Q: The target is a kinase from Bacillaceae.

Target sequence: MTIDIGSVVKARYKTGSYVGRIKEERGKFYLVEILAVLKHPQQGDLHHPKETEDVFFHERRALAQHEKANIPKTAVSAYMDTVPDYSDSLRAAVQQLKHDLEQQPASRYQELALANVETLKKDYFK

Starting minibinder sequence: SDEEVERLQRRADELEERYLEAPLEELREIRRDVAQLRRDVFEAARRSGERAPYRKAAMDAEDLLLMVEYYERAAAQ

Computed backbone of the complex, before any changes:
């Protein structure tokens, strides 16, 4: 399967995963236009800084529909399924993130991440 | 201070530009520079007592560090 400009692809970007369309080739990267969300970004600081981890617990939004991002060619693969509706896919991805967090043992991380999820839902849907 | 926030944000923007344009052999240096930026932002926020102004630079540095690390691993294959 050849990936080229105009191809519909699965792309990983900043801990999230998306369906997108390749708009340009830029050396090591493709410029990818976002069509749907497959996996919502993780919340918080992903490198777990020791004494400073509590300073910033980042709220991370999914890329918006039609937003463009530079994504490494190595993080892009063929996407052979139906492209879902953006809004439906975002809702499903947020619900999956919430579910995954709820399955974890109680922790400060889980508490903060779930709080972010509730804030994001208000921004996205209500 | 506003000046320090702007300086740190400019460093983040410049490092992202380097990451997008740089050859693969430069990635380790870029990674080290991004890690240092992240530490500098945390220290500046702590010293100032004003976390909110530094939030964007902190997130940009964290995200860039993640992206460089992922690319570095993929390129080593």
């Amino acid at each position: 399967m050849t990936i080229d400009i105009g191809s519909v692809v699965k792309a990983r970007y900043k801990t999230g995963s998306y369906v997108g369309r390749i708009k340009e080739e830029r050396g090591k990267f493709y410029l990818v236009e976002i069509l749907a969300v497959l996996k919502h970004p993780q919340q918080g600081d992903l490198h777990h800084p020791k004494e400073t981890e509590d300073v910033f617990f980042h709220e991370r939004r999914a890329l918006a529909q039609h937003e463009k991002a530079n994504i490494p060619k190595t993080a892009v693969s063929a996407y052979m399924d139906t492209v879902p509706d953006y809004s439906d896919s975002l809702r499903a991805a947020v619900q999956q993130l919430k579910h995954d967090l709820e399955q974890q043992p109680a922790s400060r991380y889980q508490e903060l991440a779930l709080a972010n999820v509730e804030t994001l839902k208000k921004d996205y849907f209500k | 201070s506003d000046e320090e926030v702007e300086r740190l944000q400019r460093r983040a923007d410049e490092l992202e530009e380097r990451y997008l344009e740089a050859p693969l052999e430069e990635l380790r240096e870029i990674r080290r520079d991004v890690a240092q930026l992240r530490r500098d932002v945390f220290e500046a926020a702590r010293r100032s007592g004003e976390r909110a102004p530094y939030r964007k630079a902190a997130m940009d540095a964290e995200d860039l560090l993640l992206m460089v690390e992922y690319y570095e691993r993929a390129a080593a294959q």

A: Every structure and outcome here is predicted, and none is measured.

Q: The first trial is D63N. The binder's Asp63, in helix 3, forms salt bridges with the target's Lys14 and Arg60. What happens?

A: The predicted effect is negative. Asn63 still touches Lys14 and hydrogen-bonds to Arg60, but both salt bridges vanish. This basic pair probably prefers a charged partner.

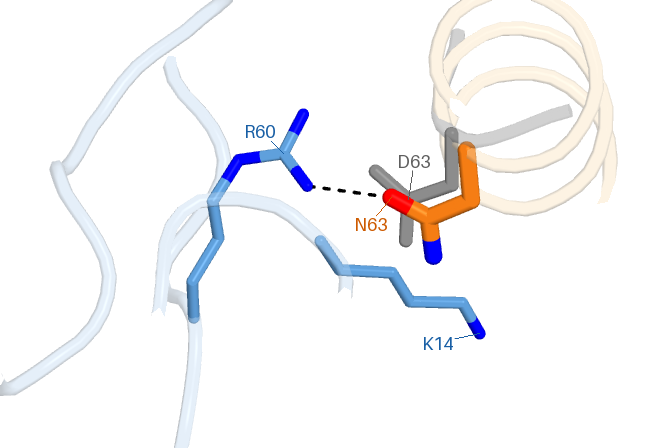
D63N beside target Lys14 and Arg60, with the old side chain gray, the new one orange and target residues blue. Here and below, any dashes link polar atoms that lie close in one sampled model; the description keeps to bonds found in a majority of the models.

Q: What about F42H+A45W in helix 2? Both original residues touch the target's Phe56, and Phe42 also meets its Thr52.

A: It ranks lower than the start. His42 hydrogen-bonds to the backbone of target Asp54, and Trp45 lies against target Val55 and Phe56. Lost phenylalanine packing or added bulk could be responsible.

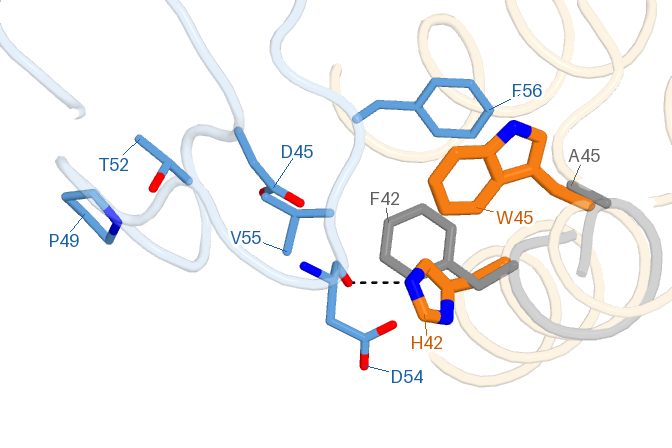
F42H+A45W near target Thr52, Asp54, Val55 and Phe56.

Q: E62D shortens a helix 3 side chain that hydrogen-bonds to target Leu46 and His47, touches His58 and sits near the like-charged Asp45. How does it fare?

A: It ranks higher and becomes the best design so far. Asp62 keeps hydrogen bonds to the Leu46 backbone and His47 and gains a salt bridge with target Arg60. The shorter chain seems to place the carboxylate better, although Asp45 remains close.

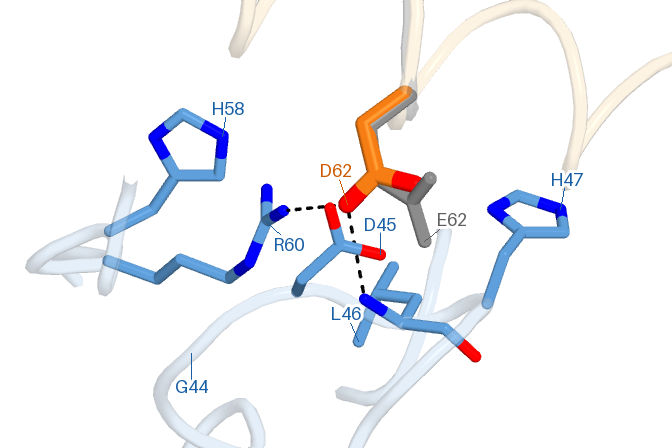
E62D among target Asp45, Leu46, His47 and Arg60.

Q: And R38K, where helix 2's arginine pairs with the target's Asp45 and touches its His47?

A: The ranking is essentially unchanged, so Arg38 stays. Lysine keeps the salt bridge, suggesting that either positive group serves.

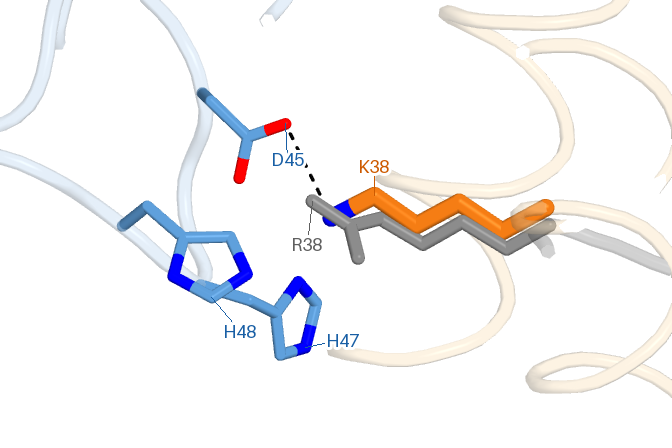
R38K beside target Asp45, His47 and His48.

Q: D62N puts an amide where the binder's acid sits between target Asp45 and Arg60. What follows?

A: The design ranks lower. Asn62 hydrogen-bonds to both but loses the salt bridge and the bond to target His47. Those apparently matter more than relieving repulsion from Asp45.

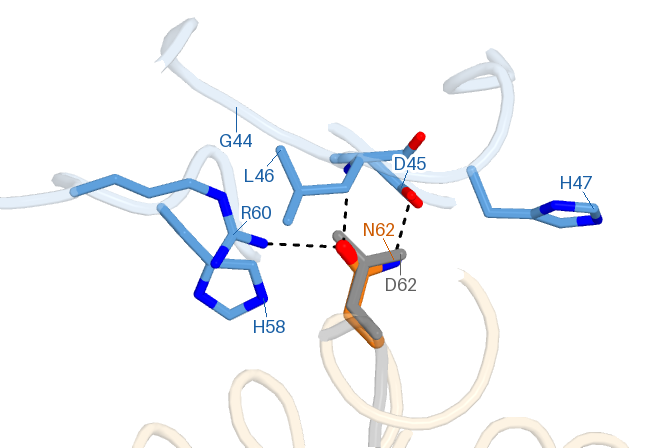
D62N among target Asp45, His47 and Arg60.

Q: Next is R51M+A58L+Y70Q. The binder's Arg51, in a loop, touches target Val55 and Phe56. In helix 3, Ala58 touches Phe56 and Tyr70 meets target Arg12.

A: The predicted effect is positive, and all three carry forward. Met51 stays against Val55 and Phe56, Leu58 also reaches target His58, and Gln70 hydrogen-bonds to the backbone of target Lys14. This trial alone cannot apportion the credit.

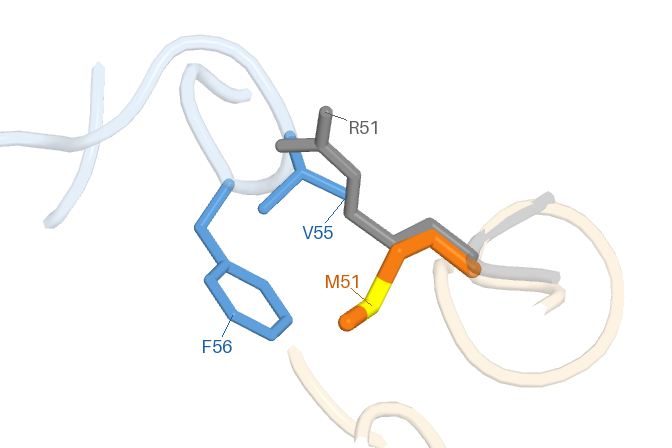
R51M beside target Val55 and Phe56.

Q: What of L20P+L58V+A74I? Leu20, in helix 1, rests on target Phe29 and Asn70, Leu58 on target Phe56 and His58, while Ala74 only grazes target Thr74.

A: It ranks far lower. Val58 keeps the same partners and Ile74 reaches target Lys28, Phe29 and Pro72, but Pro20 makes little contact, and the binder's Tyr19 and Ala22 lose theirs. Proline plausibly distorts the end of helix 1.

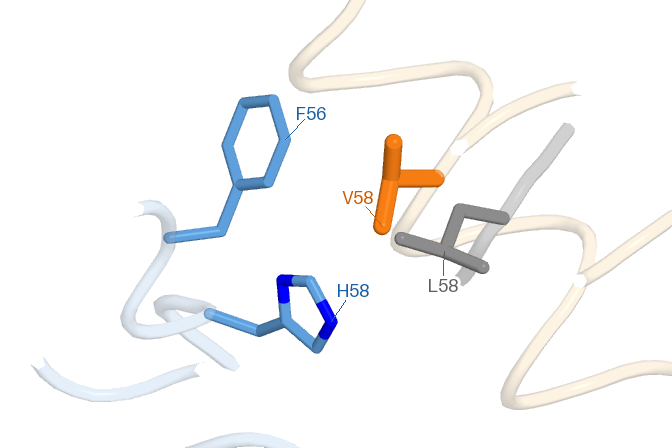
L58V beside target Phe56 and His58.

Q: M51R+L58A restores two starting residues, replacing side chains that lie against target Val55, Phe56 and His58. How does that compare?

A: It ranks higher, giving a new best design so far. Arg51 forms a salt bridge with target Asp54 and bonds to the Val55 backbone, which may explain the gain. Only Y70Q now separates this design from the E62D variant, so the earlier improvement points to Gln70.

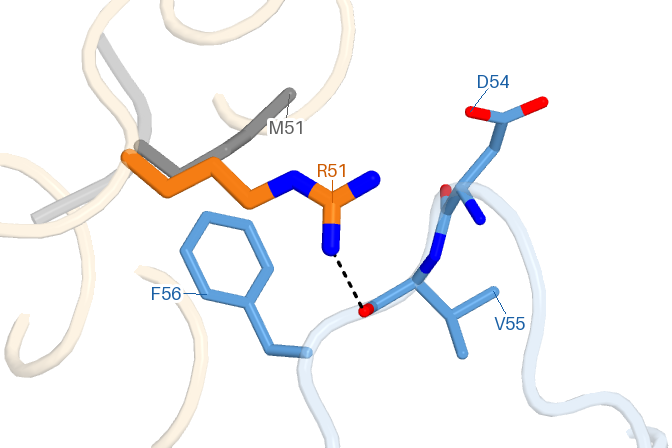
M51R beside target Asp54, Val55 and Phe56.

Q: In Y19D+M59Q+L65T, Tyr19 starts against target Phe29, Met59 against target His58 and Arg60, and Leu65 against target His47. The result?

A: The predicted effect is strongly negative. Thr65 keeps His47 and Gln59 keeps only His58, while Asp19 has no stable partner and the binder's Leu20 and Ala22 lose contacts too. Removing the aromatic ring may loosen that whole patch.

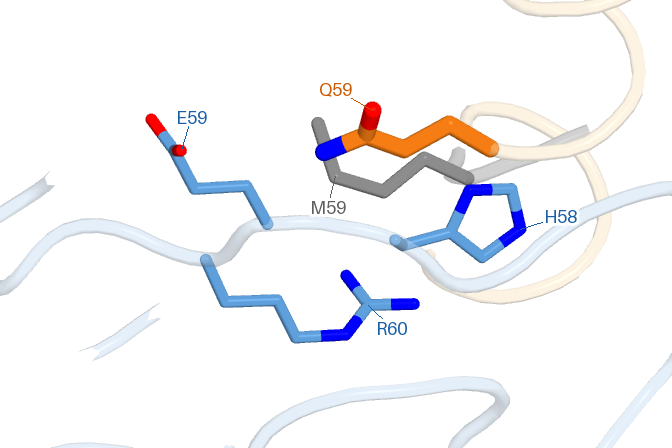
M59Q near target His58, Glu59 and Arg60.

Q: How about L20F+E69T+Y71D? Leu20 touches target Phe29 and Asn70, Glu69 hydrogen-bonds to target His47, and Tyr71 leans on target Lys28 and Pro72.

A: This one ranks lower. Phe20 adds contact with target Arg26 and Asp71 pairs with Lys28, but Thr69 has no lasting contact. The additions seem not to repay the lost hydrogen bond and tyrosine packing.

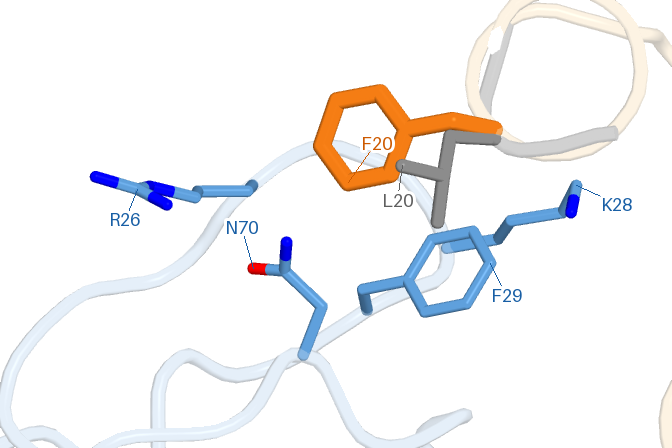
L20F near target Arg26, Phe29 and Asn70.

Q: R38H+M67Y changes the arginine paired with target Asp45 and the helix 3 methionine lying on target Tyr13 and Lys14. Where does it rank?

A: Far lower. His38 trades the salt bridge for a hydrogen bond. Tyr67 also reaches target Asn70 and Pro72, yet the binder's Gln70 loses hold of Lys14. Crowding by the ring or the lost charge pair could contribute.

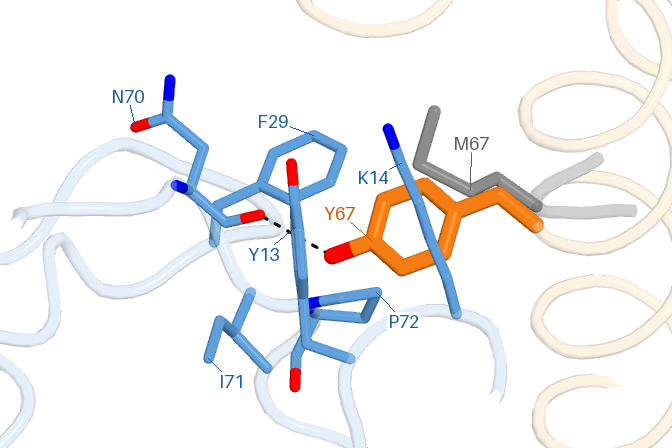
M67Y among target Tyr13, Lys14, Asn70 and Pro72.

Q: And Y19D+M67E, which replaces the residues touching target Phe29, Tyr13 and Lys14?

A: A large negative effect is predicted. Neither acid holds a stable contact, and the binder's Leu20 and Ala22 again lose theirs. Carboxylates probably suit these aromatic surfaces poorly.

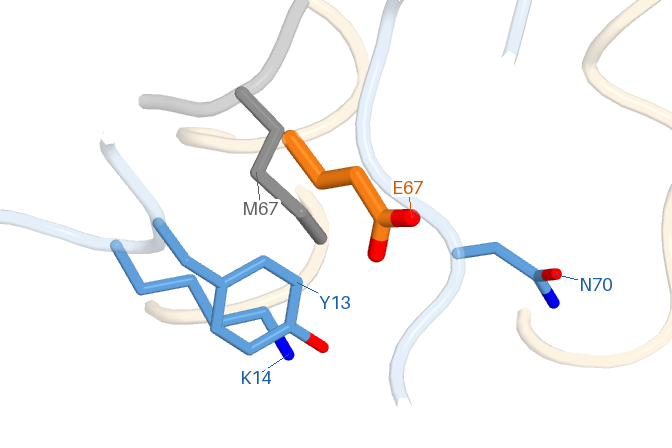
M67E near target Tyr13, Lys14 and Asn70.

Q: M59I+D62P+D63L alters three neighbors of target Arg60: Met59 touches it, and both aspartates form salt bridges with it. What is predicted?

A: The design ranks far lower, with no reliable bound arrangement from which to read contacts. Removing both acids and putting proline inside helix 3 are plausible causes.

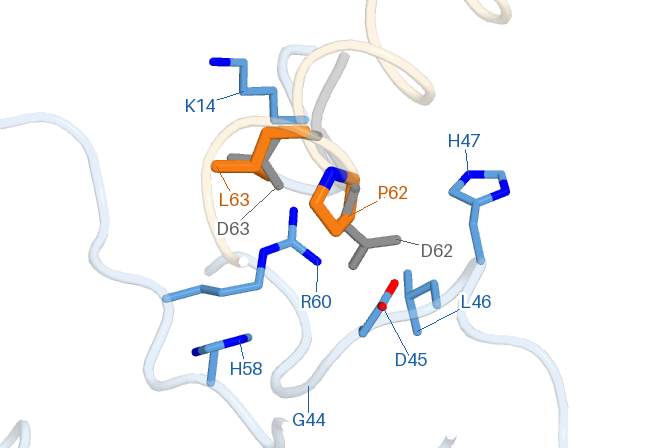
D62P+D63L with target Lys14, Asp45, His47 and Arg60.

Q: Then L20I+R51E+D62A? Leu20 meets target Phe29 and Asn70, while Arg51 and Asp62 pair with target Asp54 and Arg60, respectively.

A: The predicted effect is strongly negative. Ile20 preserves the packing, but Glu51 loses the Asp54 pairing and Ala62 hardly reaches the target. Losing two salt bridges and their accompanying hydrogen bonds likely accounts for the drop.

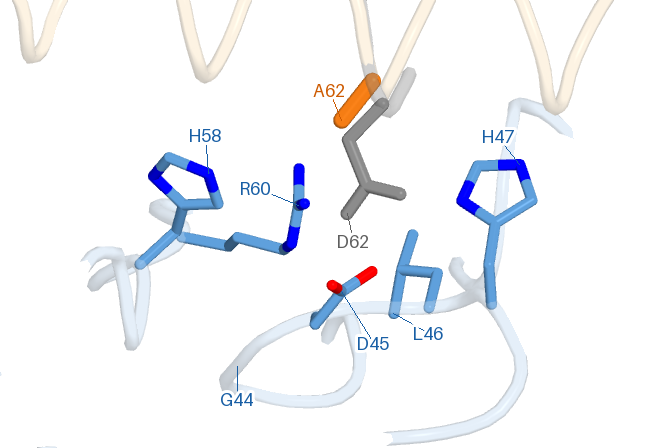
D62A among target Asp45, Leu46, His47 and Arg60.

Q: What does R55E+M59P+D62R do? Arg55 lies on target Phe56, Met59 on target His58 and Arg60, and Asp62 pairs with that same arginine.

A: It ranks far lower, and the binder cannot be placed on the target with confidence. Proline may disrupt helix 3, and Arg62 may repel Arg60.

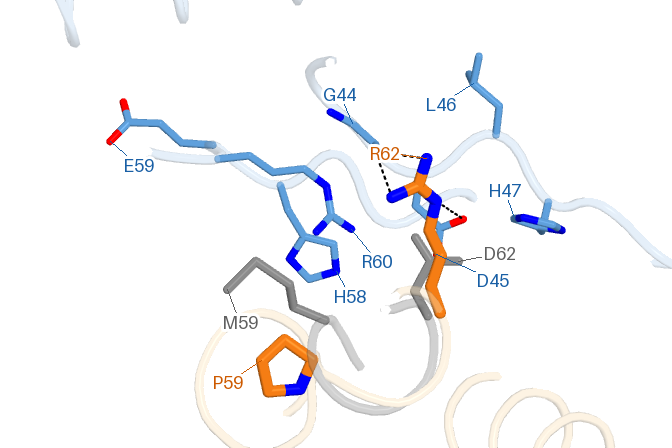
M59P+D62R with target Asp45, His47, His58 and Arg60.

Q: Consider L20Q+R55G+D63E. Leu20 touches target Phe29 and Asn70, Arg55 touches target Phe56, and Asp63 bridges target Lys14 and Arg60.

A: The predicted effect is negative. Glu63 retains both salt bridges, whereas Gln20 and Gly55 only brush the target, so lost packing is a reasonable explanation.

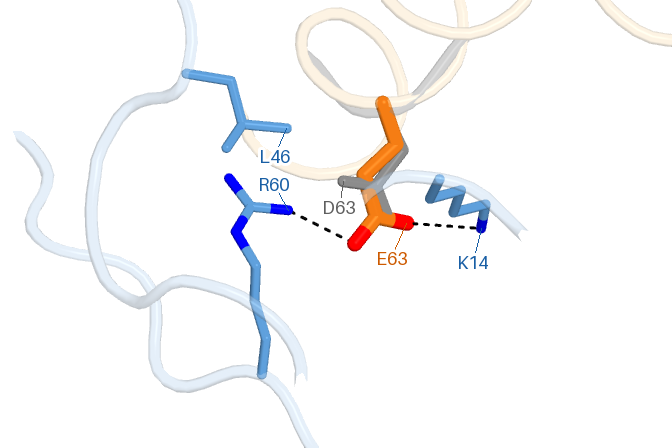
D63E beside target Lys14, Leu46 and Arg60.

Q: And L20Q+D63E, the same mutations facing target Phe29 and the Lys14–Arg60 pair, with the binder's Arg55 retained?

A: It also ranks lower than the best design so far, so a drop does not require glycine. Gln20 hydrogen-bonds to target Asn70 but leaves Phe29, and Glu63 keeps its bridges. The missing hydrophobic contact is a likely cost, though neither mutation is isolated.

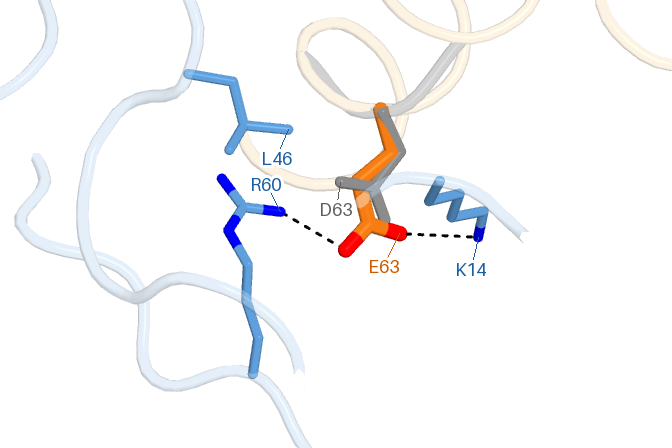
D63E with target Lys14, Leu46 and Arg60 around it.

Q: A22S+R51K changes two loop residues. Ala22 bonds through its backbone to target Lys28, and Arg51 pairs with target Asp54. What happens?

A: The predicted effect is roughly neutral, and neither is kept. Ser22 makes the same backbone bond. Lys51 bonds to the Asp54 backbone and touches target Val55 and Phe56, perhaps offsetting the lost salt bridge.

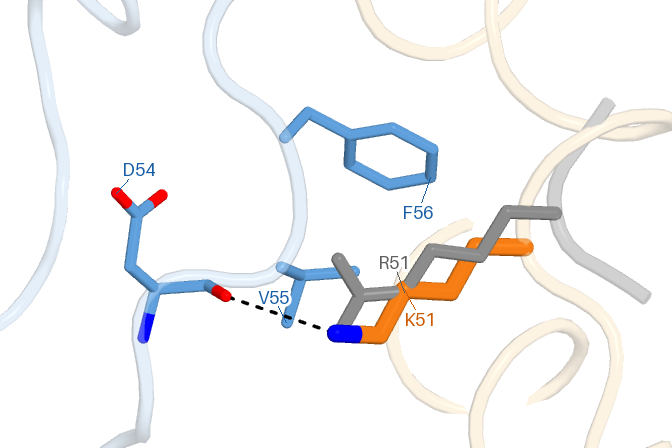
R51K beside target Asp54, Val55 and Phe56.

Q: What about A22Y+Y54K+M67E? Ala22 bonds to target Lys28, Tyr54 rests on target Phe56, and Met67 on target Tyr13 and Lys14.

A: The combination ranks far lower. Tyr22 loses the backbone bond, Lys54 scarcely reaches Phe56, and Glu67 keeps only Lys14, which the binder's Gln70 releases. Several parts of the interface seem to weaken together.

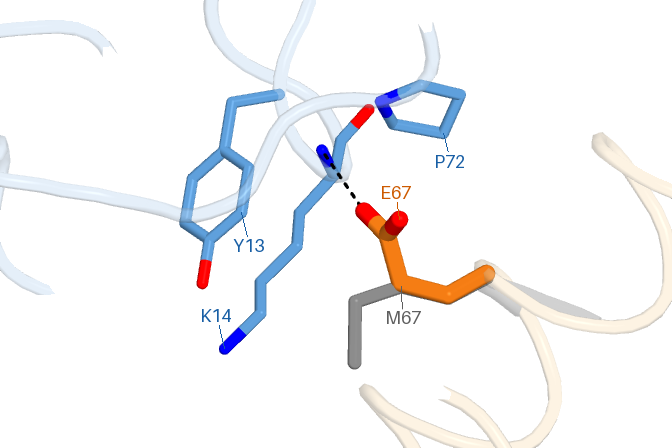
M67E near target Tyr13, Lys14 and Pro72.

Q: Which design is best overall?

A: The one from the eighth trial, which carries E62D+Y70Q. It ranks far higher than the start, and its interface is predicted with confidence.

Its sequence: SDEEVERLQRRADELEERYLEAPLEELREIRRDVAQLRRDVFEAARRSGERAPYRKAAMDADDLLLMVEQYERAAAQ

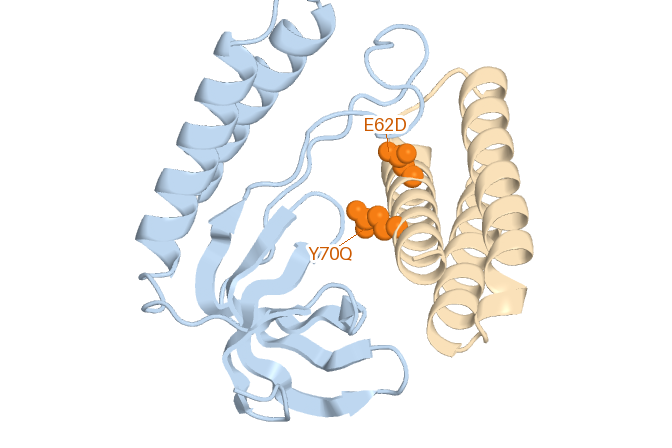
The final complex, target pale blue and binder pale orange, with the side chains changed by E62D+Y70Q as orange spheres.

Q: What does this target want from a binder?

A: The predictions favor aspartates at binder positions 62 and 63, facing target Arg60 and Lys14, and glutamine at 70 to bond to the Lys14 backbone. Arginine or lysine suits positions 38 and 51, near target Asp45 and Asp54.

Around these polar contacts, they favor hydrophobic packing: Tyr19 and Leu20 on target Phe29, Met67 on target Tyr13, Tyr71 on target Pro72, and Phe42 and Tyr54 on target Phe56, where alanine suffices at binder positions 45 and 58.

They disfavor neutralizing either aspartate. On the less direct evidence of combined mutations, they also disfavor proline in the helices, acids at binder positions 19, 51, 67 and 71, and glutamine at 20.